Q: The target is putative pterin-4-alpha-carbinolamine dehydratase 2 from Cupriavidus pinatubonensis: MTPLSPQARATLLAELPGWTDVDNRDAIQKRFTFPDFNAAFAFMTRVAIQAEKADHHPEWFNVYNRVDITLSTHDANGLTQRDIDLAHFIERAAASLRVE

The starting antibody Fv, with heavy (HC) and light (LC) chains each numbered sequentially, is: VH: QVQLVQSGAEVKKPGASVKVSCKASGYTFTDYGMHWVRQAPGQGLEWIGYIYPEFGLIYYNQKFKNRVTMTRDTSTSTAYMELSRLRSEDTAVYYCARFIVDEDSENDLEMIWGQGTTLTVSS VL: DIQMTQSPSSLSASVGDRVTITCKASQSVSFLGVNLLNWYQQKPGKAPKLLIYAASFLQSGVPSRFSGSGSGTDFTLTISPVQAEDFATYYCQQTVRLPYTFGAGTKLELK

Folding the sequences together gives this model.
């Protein structure tokens, strides 16, 4: 699996709205808010299962209905297609769990 | 050879719907997103929306949100864009396009465009 | 939405000339240290062709007479020397934030 060039990485990740740079880190972050804790925990559970299947795990923080997610690569020489796929999965999982 | 091949030209009346297809070949369909862009005669380019085929994640330009539906069929490597309640202003060439990375070209970002599908909406 | 202001709207040149086209974004197009600004060439009846991505990186197969520069909000496409096949319409595009937006285009015509 080949790391993405900086310009390819930025181009592909910008296809996802709302993710921002993390100062002084090779990482992206986004805050997700849900109706209640049950939805937030279900979201985290879906993401945890997918992260384990992909062998690529987020940094995250949860309080009640809020989940802050940071994605970075620890094992490769930069972001890979796995990071792109995981970020897209996270967005799809969030969308499915946000009820009015 | 990496290609996006779109369905043929369409002529529709106001109020109808159109569904444009975009078949991908020569690379992994589910590893990249797909954009839809249109260009009215004599006008510039306008982004319609984005779909990520692996998970069916979709973002629409709000201008089109209530009239556009994007879908895909991963078994045929085909993306679809349907535009409903057509108006004469929807007369345009519709393109699918995507950014890809070729594994053999060492992080070389490429952009692939379909050939375009001409839609004419006339009474 | 990020507005892209492209100038000039049209321009006449002879083969061998050096031409410059500018593109200004209403907000910074920087993300992850990269300026997400693309340049396209479009000839009548054809899909746009990517020339330059990330402000200054040539797409594979694009002649080196095309170059891009700039950062933040202000960008320039340079063609030097202009060749007969370069007469076309050129568009800039930001890809930093959805919806993606394009400049209105610059038509390069033979003098």
């Amino acid at each position: 699996m080949t790391p993405l060039s900086p310009q390819a990485r930025a181009t592909l990740l910008a296809e996802l709205p709302g993710w921002t740079d993390v100062d002084n880190r090779d990482a992206i972050q986004k805050r997700f808010t849900f109706p209640d804790f049950n939805a937030a925990f279900a979201f985290m559970t879906r993401v945890a299962i997918q992260a384990e299947k992909a062998d690529h795990h987020p940094e995250w923080f949860n309080v009640y209905n809020r989940v802050d997610i940071t994605l970075s690569t620890h094992d490769a020489n930069g972001l890979t297609q796995r990071d792109i796929d995981l970020a897209h999965f996270i967005e799809r999982a969030a969308a499915s769990l946000r009820v009015e | 050879q990496v290609q996006l091949v779109q369905s043929g030209a369409e002529v529709k009346k106001p109020g109808a719907s159109v569904k444009v297809s975009c078949k991908a070949s020569g690379y992994t369909f589910t590893d990249y997103g797909m954009h839809w862009v249109r260009q009215a005669p004599g006008q510039g380019l306008e982004w319609i929306g984005y779909i990520y085929p692996e998970f069916g994640l979709i973002y629409y330009n709000q201008k089109f949100k209530n009239r556009v539906t994007m879908t895909r069929d991963t078994s045929t490597s085909t993306a679809y864009m349907e535009l409903s309640r057509l108006r004469s202003e929807d007369t345009a060439v519709y393109y699918c396009a995507r950014f890809i990375v070729d594994e053999d070209s060492e992080n070389d970002l490429e952009m692939i465009w379909g050939q375009g599908t001409t839609l004419t909406v006339s009474s | 939405d990020i507005q892209m202001t492209q100038s000039p709207s049209s321009l006449s040149a002879s083969v061998g000339d050096r031409v410059t086209i500018t593109c200004k974004a209403s907000q910074s197009v920087s993300f992850l240290g990269v300026n997400l600004l693309n340049w396209y060439q479009q000839k009548p009846g054809k899909a746009p062709k990517l020339l330059i991505y990330a402000a200054s990186f040539l797409q594979s197969g694009v002649p080196s007479r095309f170059s891009g520069s700039g950062s933040g909000t202000d960008f320039t496409l340079t063609i030097s020397p202009v060749q007969a096949e370069d007469f076309a319409t050129y568009y800039c595009q930001q890809t930093v934030r959805l919806p993606y937006t394009f400049g209105a285009g610059t038509k390069l015509e033979l003098k």

A: All structures and binding effects here are computed predictions, not experimental measurements.

Q: What happens in the first trial, with HC D31->E and LC Y100->N?

A: Predicted affinity is essentially unchanged, so the start remains the incumbent, the best design so far. Either acid at HC 31 hydrogen-bonds through its backbone to target Q81. LC Y100 only grazes the target, and asparagine makes no lasting contact.

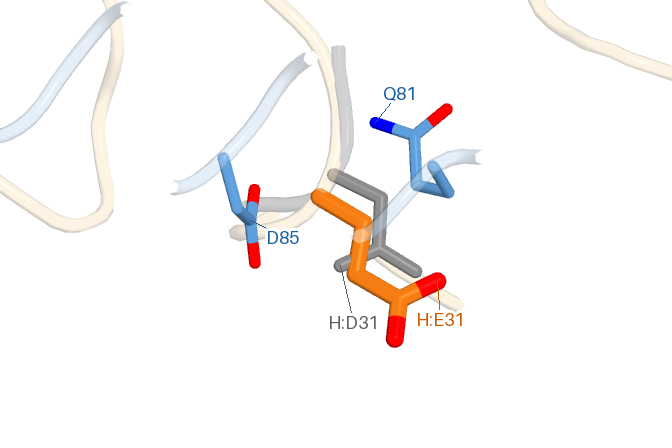
HC D31->E beside target Q81 and D85, with the old side chain gray, the new one orange and target residues blue. Throughout, dashed lines are the polar contacts of just the one model drawn; only those that persist from model to model count as bonds in the text.

Q: What about HC Y32->S, HC V101->M, HC N107->L and LC V34->N?

A: This variant ranks far lower. In the incumbent, HC V101 and N107 rest against target L4, HC N107 hydrogen-bonds to the target P3 backbone, and LC V34 meets target Q7 and A10. Leucine's side chain cannot make that bond, but the variant has no reliable pose, so the cause is uncertain.

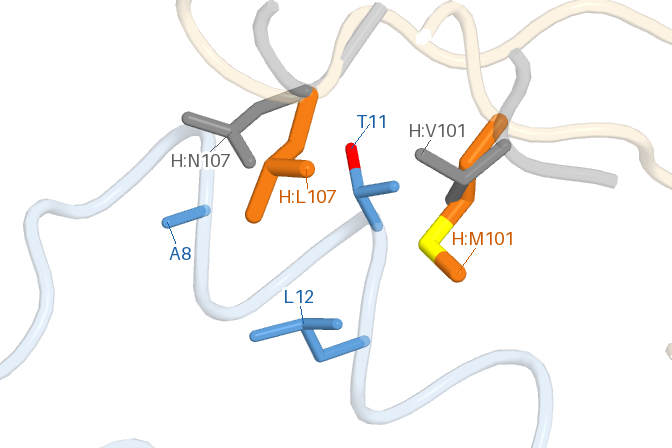
HC N107->L and V101->M near target A8, T11 and L12, with the old binder overlaid on the new pose.

Q: How do HC F55->Y and LC L98->F fare?

A: The design is predicted to bind better and becomes the incumbent. HC Y55 keeps the ring's contacts with target D85, H88, F89 and R92, while its hydroxyl adds hydrogen bonds to target Q50 and D85. LC F98 lies against target E15, where leucine met P17. The new bonds are a plausible reason, though either mutation could contribute.

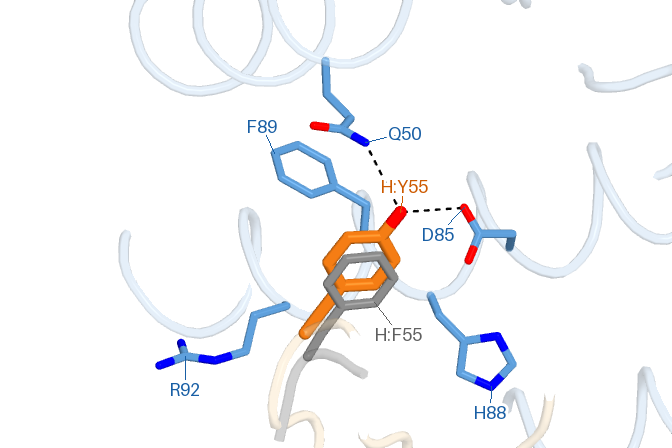
HC F55->Y among target Q50, D85, H88, F89 and R92.

Q: And HC D31->N with HC G56->Q?

A: It scores level with the incumbent, which stays. The backbone bond from HC 31 to target Q81 survives, apparently needing no charge, and HC Q56 merely brushes target R92, as glycine does.

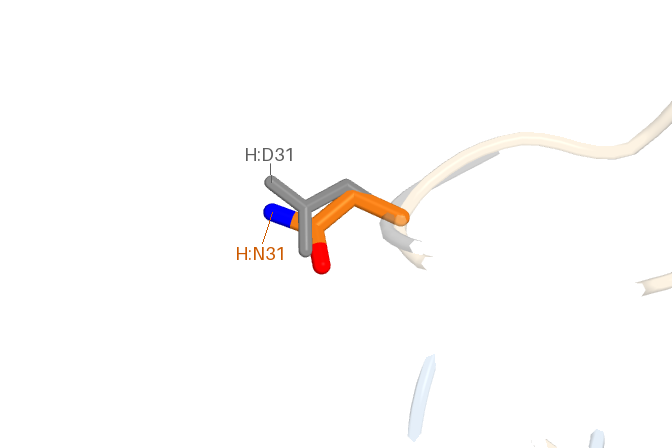
HC D31->N, with no target residue near enough to draw.

Q: What comes of HC D108->E and LC L32->F?

A: Predicted affinity increases, and both are carried forward. The longer HC E108 reaches target S5 with a hydrogen bond, where aspartate has no stable partner. LC F32 retains leucine's contacts with target L13, T20 and D21 and adds I28, suggesting room for a larger hydrophobic group. This trial cannot separate the two effects.

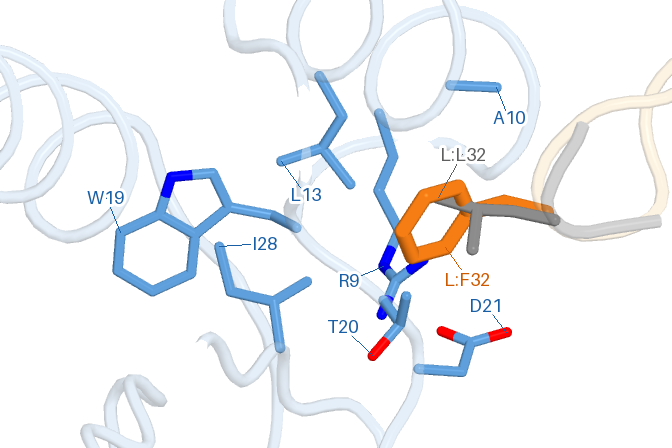
LC L32->F amid target R9, A10, L13, W19, T20, D21 and I28.

Q: What do LC F32->L and LC F57->I do together?

A: The result is expected to be a weaker binder and is set aside. LC L32 picks up target A10 but loses I28, while either residue at LC 57 touches target Q7. The lost ring at LC 32 seems the likelier cause.

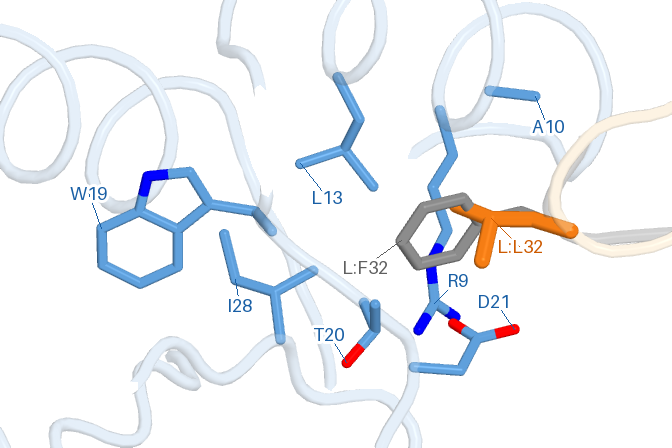
LC F32->L beside target R9, A10, L13, W19, T20, D21 and I28.

Q: How about HC F99->Y with LC Y100->F?

A: The ranking hardly moves, and neither is kept. Both rings at HC 99 sit against target T11, and LC 100 stays at the fringe of the interface, so neither hydroxyl appears decisive here.

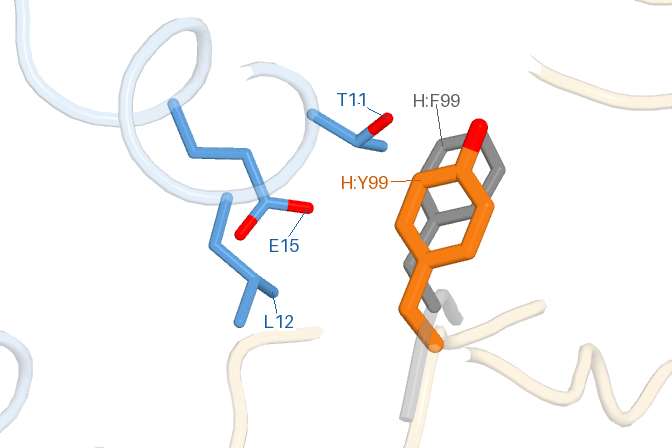
HC F99->Y near target T11, L12 and E15.

Q: And if HC F99->Y is paired with HC E54->K?

A: Predicted affinity stays about the same, as does the choice of incumbent. HC E54 scarcely meets the like-charged target D85, whereas lysine forms a salt bridge with it. HC Y99 still touches target T11. The cost of stripping water from the charges may offset their attraction.

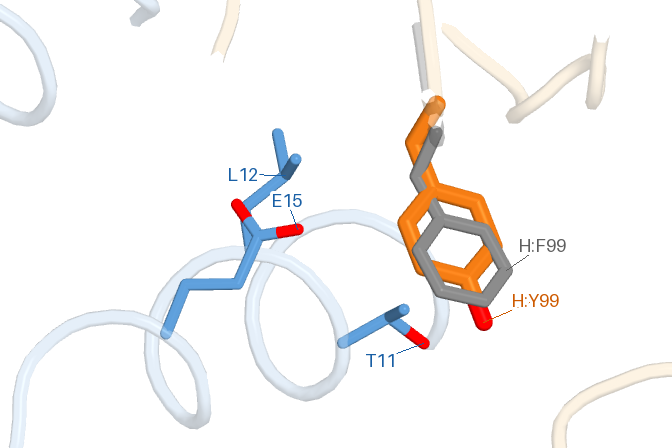
HC F99->Y alongside target T11, L12 and E15.

Q: What does HC E54->K do alongside HC E106->D?

A: This pair also ranks about even and is not adopted. The salt bridge to target D85 forms again, but HC Y52 stops packing against that residue. Neither acid at HC 106 holds a contact with the target.

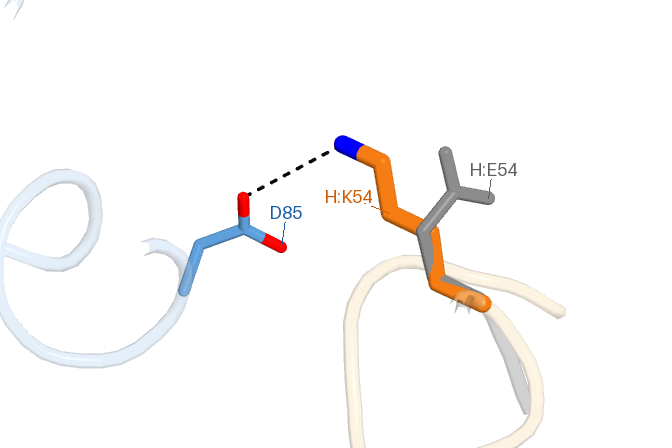
HC E54->K next to target D85.

Q: What follows from HC H35->P, HC Y50->K, HC E108->S and LC Y53->K?

A: The variant scores far below the incumbent. It replaces HC H35 and Y50, which both hydrogen-bond to target E15, the tyrosine also bonding to target H88. HC E108's bond to target S5 and LC Y53's contact with target Q7 are at risk too, and proline could distort the antibody backbone. Without a dependable pose, no single mutation can be blamed.

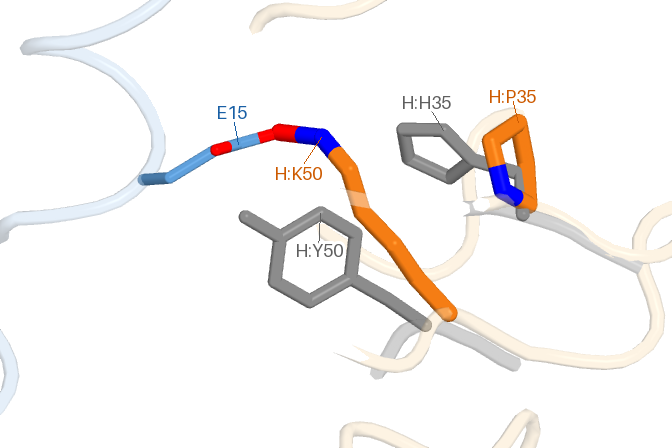
HC Y50->K and H35->P near target E15, with the old binder superimposed on the new pose.

Q: Suppose HC F99->Y, LC F32->L, LC F57->I and LC Y100->F are combined?

A: They are predicted to bind about as well as the incumbent, which stays. LC L32 loses target T20 and I28, but HC L109 gains target L12 and LC Y53 gains target T11. Those additions may explain why the mutations at LC 32 and 57 show no net penalty here.

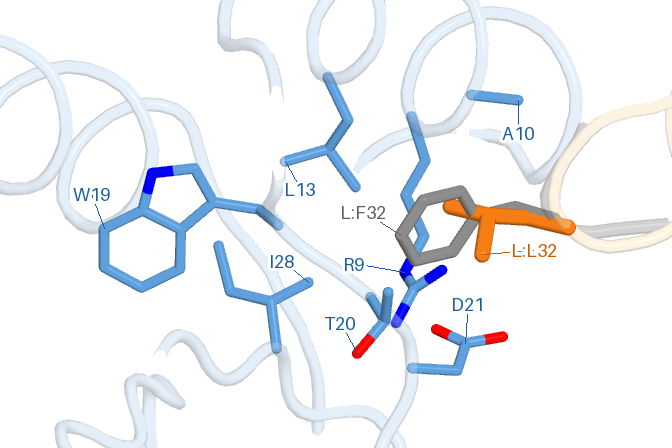
LC F32->L among target R9, A10, L13, W19, T20, D21 and I28.

Q: What about HC E54->K, HC F99->Y, HC L109->V and LC F57->I?

A: This set ranks slightly higher and becomes the incumbent. HC K54 bridges to target D85, and the other mutated positions keep their partners. With the smaller HC V109 against target A8 and T11, HC V101 shifts from target L4 to A8 and L12. A closer fit along that helix may help, but no mutation is isolated.

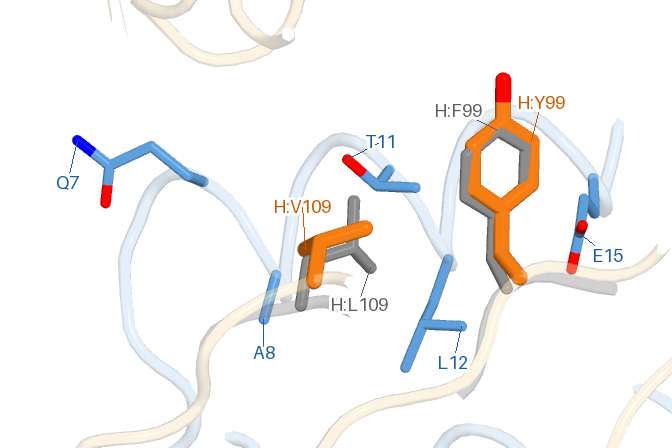
HC L109->V and F99->Y with target Q7, A8, T11, L12 and E15.

Q: How does the design respond to HC Y55->F and LC F32->L?

A: Predicted affinity decreases, so both are dropped. Without its hydroxyl, HC 55 still packs but loses the hydrogen bonds to target Q50 and D85. LC L32 gives up target R9, W19, T20 and I28 while gaining A10. Either loss could matter.

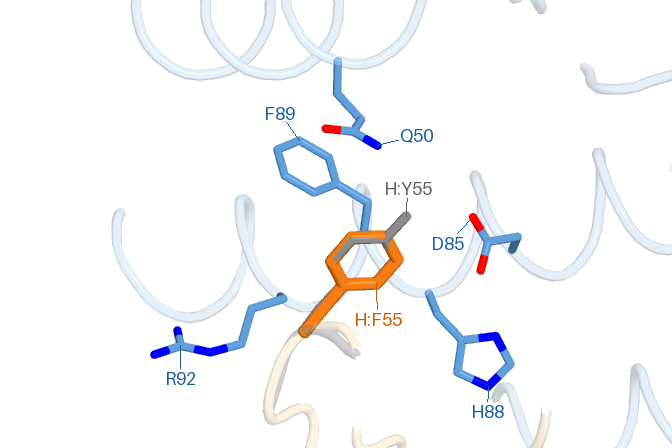
HC Y55->F beside target Q50, D85, H88, F89 and R92.

Q: And LC F31->M with LC F98->E?

A: That variant is predicted to bind worse than the incumbent. LC F31 covers target A10, L13 and A14, whereas methionine only skims A10. LC F98 lies against target E15 and P17, while glutamate finds no lasting contact, perhaps repelled by E15.

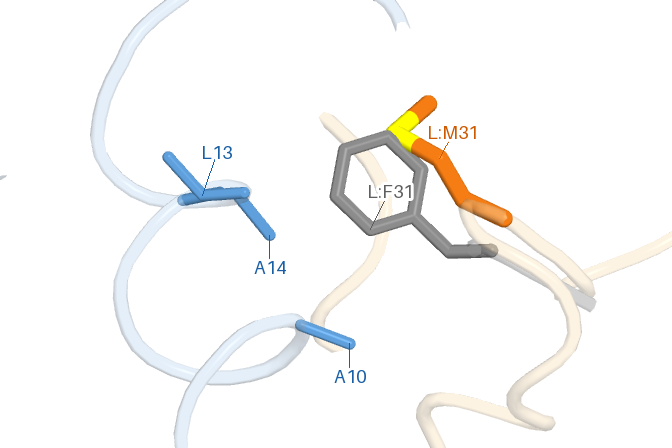
LC F31->M near target A10, L13 and A14.

Q: What is the effect of HC K54->E and HC V109->L?

A: The pair scores slightly below the incumbent. The salt bridge to target D85 disappears. HC L109 reaches target L12, but HC V101 leaves A8 and L12 for target L4. Since lysine gives no clear gain in earlier pairs, this repacking may share responsibility.

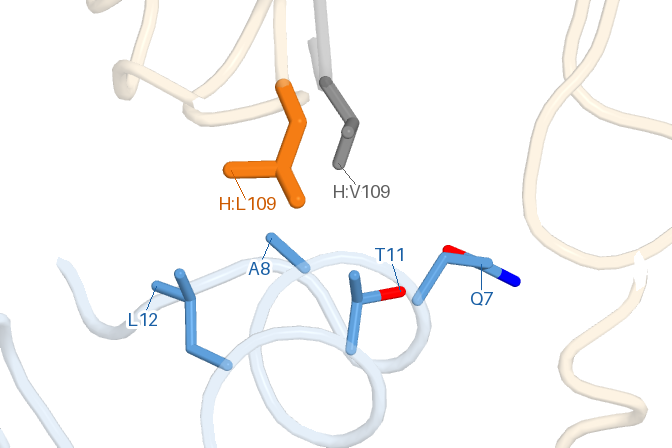
HC V109->L beside target Q7, A8, T11 and L12.

Q: How do HC Y99->F, HC V109->I, LC F32->L and LC Y100->F turn out?

A: The design ranks lower and is not kept. HC F99 retains target T11, HC I109 adds target L12, and LC 100 remains marginal. LC L32 gains target A10 and a backbone hydrogen bond to D21 but loses R9, L13, W19 and T20, a plausible though unisolated cause.

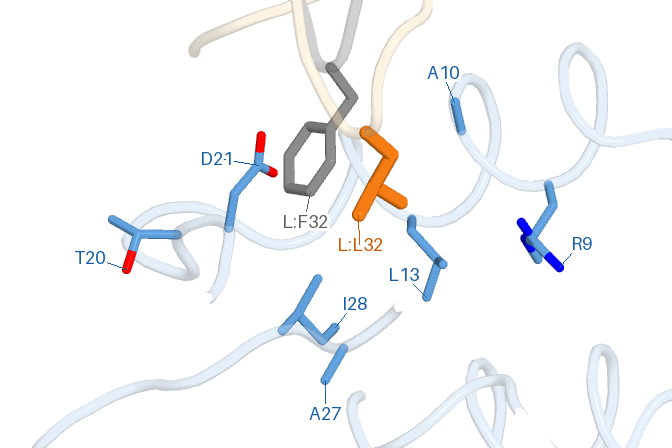
LC F32->L amid target R9, A10, L13, T20, D21, A27 and I28.

Q: Which design ranks highest overall?

A: The one carrying HC E54->K, F55->Y, F99->Y, D108->E and L109->V, with LC L32->F, F57->I and L98->F. It has a confidently modelled interface and is predicted to bind far better than the start: VH: QVQLVQSGAEVKKPGASVKVSCKASGYTFTDYGMHWVRQAPGQGLEWIGYIYPKYGLIYYNQKFKNRVTMTRDTSTSTAYMELSRLRSEDTAVYYCARYIVDEDSENEVEMIWGQGTTLTVSS VL: DIQMTQSPSSLSASVGDRVTITCKASQSVSFFGVNLLNWYQQKPGKAPKLLIYAASILQSGVPSRFSGSGSGTDFTLTISPVQAEDFATYYCQQTVRFPYTFGAGTKLELK

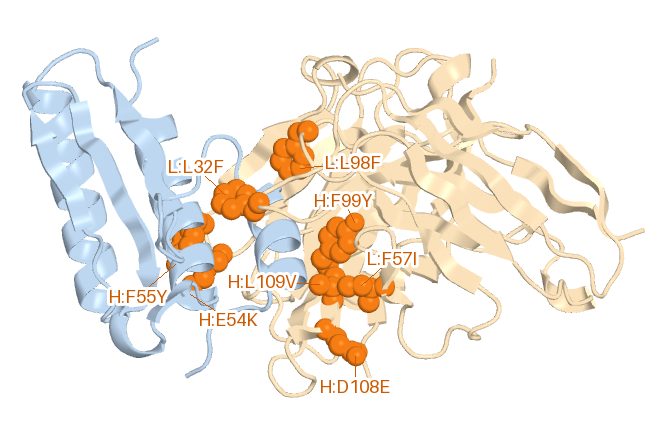
The final complex, with the target pale blue, the binder pale orange and side chains differing from the start as orange spheres.

Q: What does this target want from a binder?

A: The predictions favor aromatic packing backed by hydrogen bonds. Tyrosine suits HC 55, lying along the target helix from D85 to R92 and bonding to Q50 and D85. HC H35 and Y50 supply polar partners for target E15. Phenylalanine is favored at LC 31 and 32, around target L13, and at LC 98, by target E15 and P17. Valines at HC 101 and 109 fit near target A8, and HC K54 complements target D85, though any predicted gain from HC 54 and 109 is small.

HC 31 and LC 100 appear tolerant, and HC 99 accepts either ring tried. With the caveat that mutations always come in groups here, the predictions argue against removing the HC 55 hydroxyl, shrinking LC 32 without compensation, replacing the rings at LC 31 and 98, or making drastic changes around HC 35, 50, 101 and 107.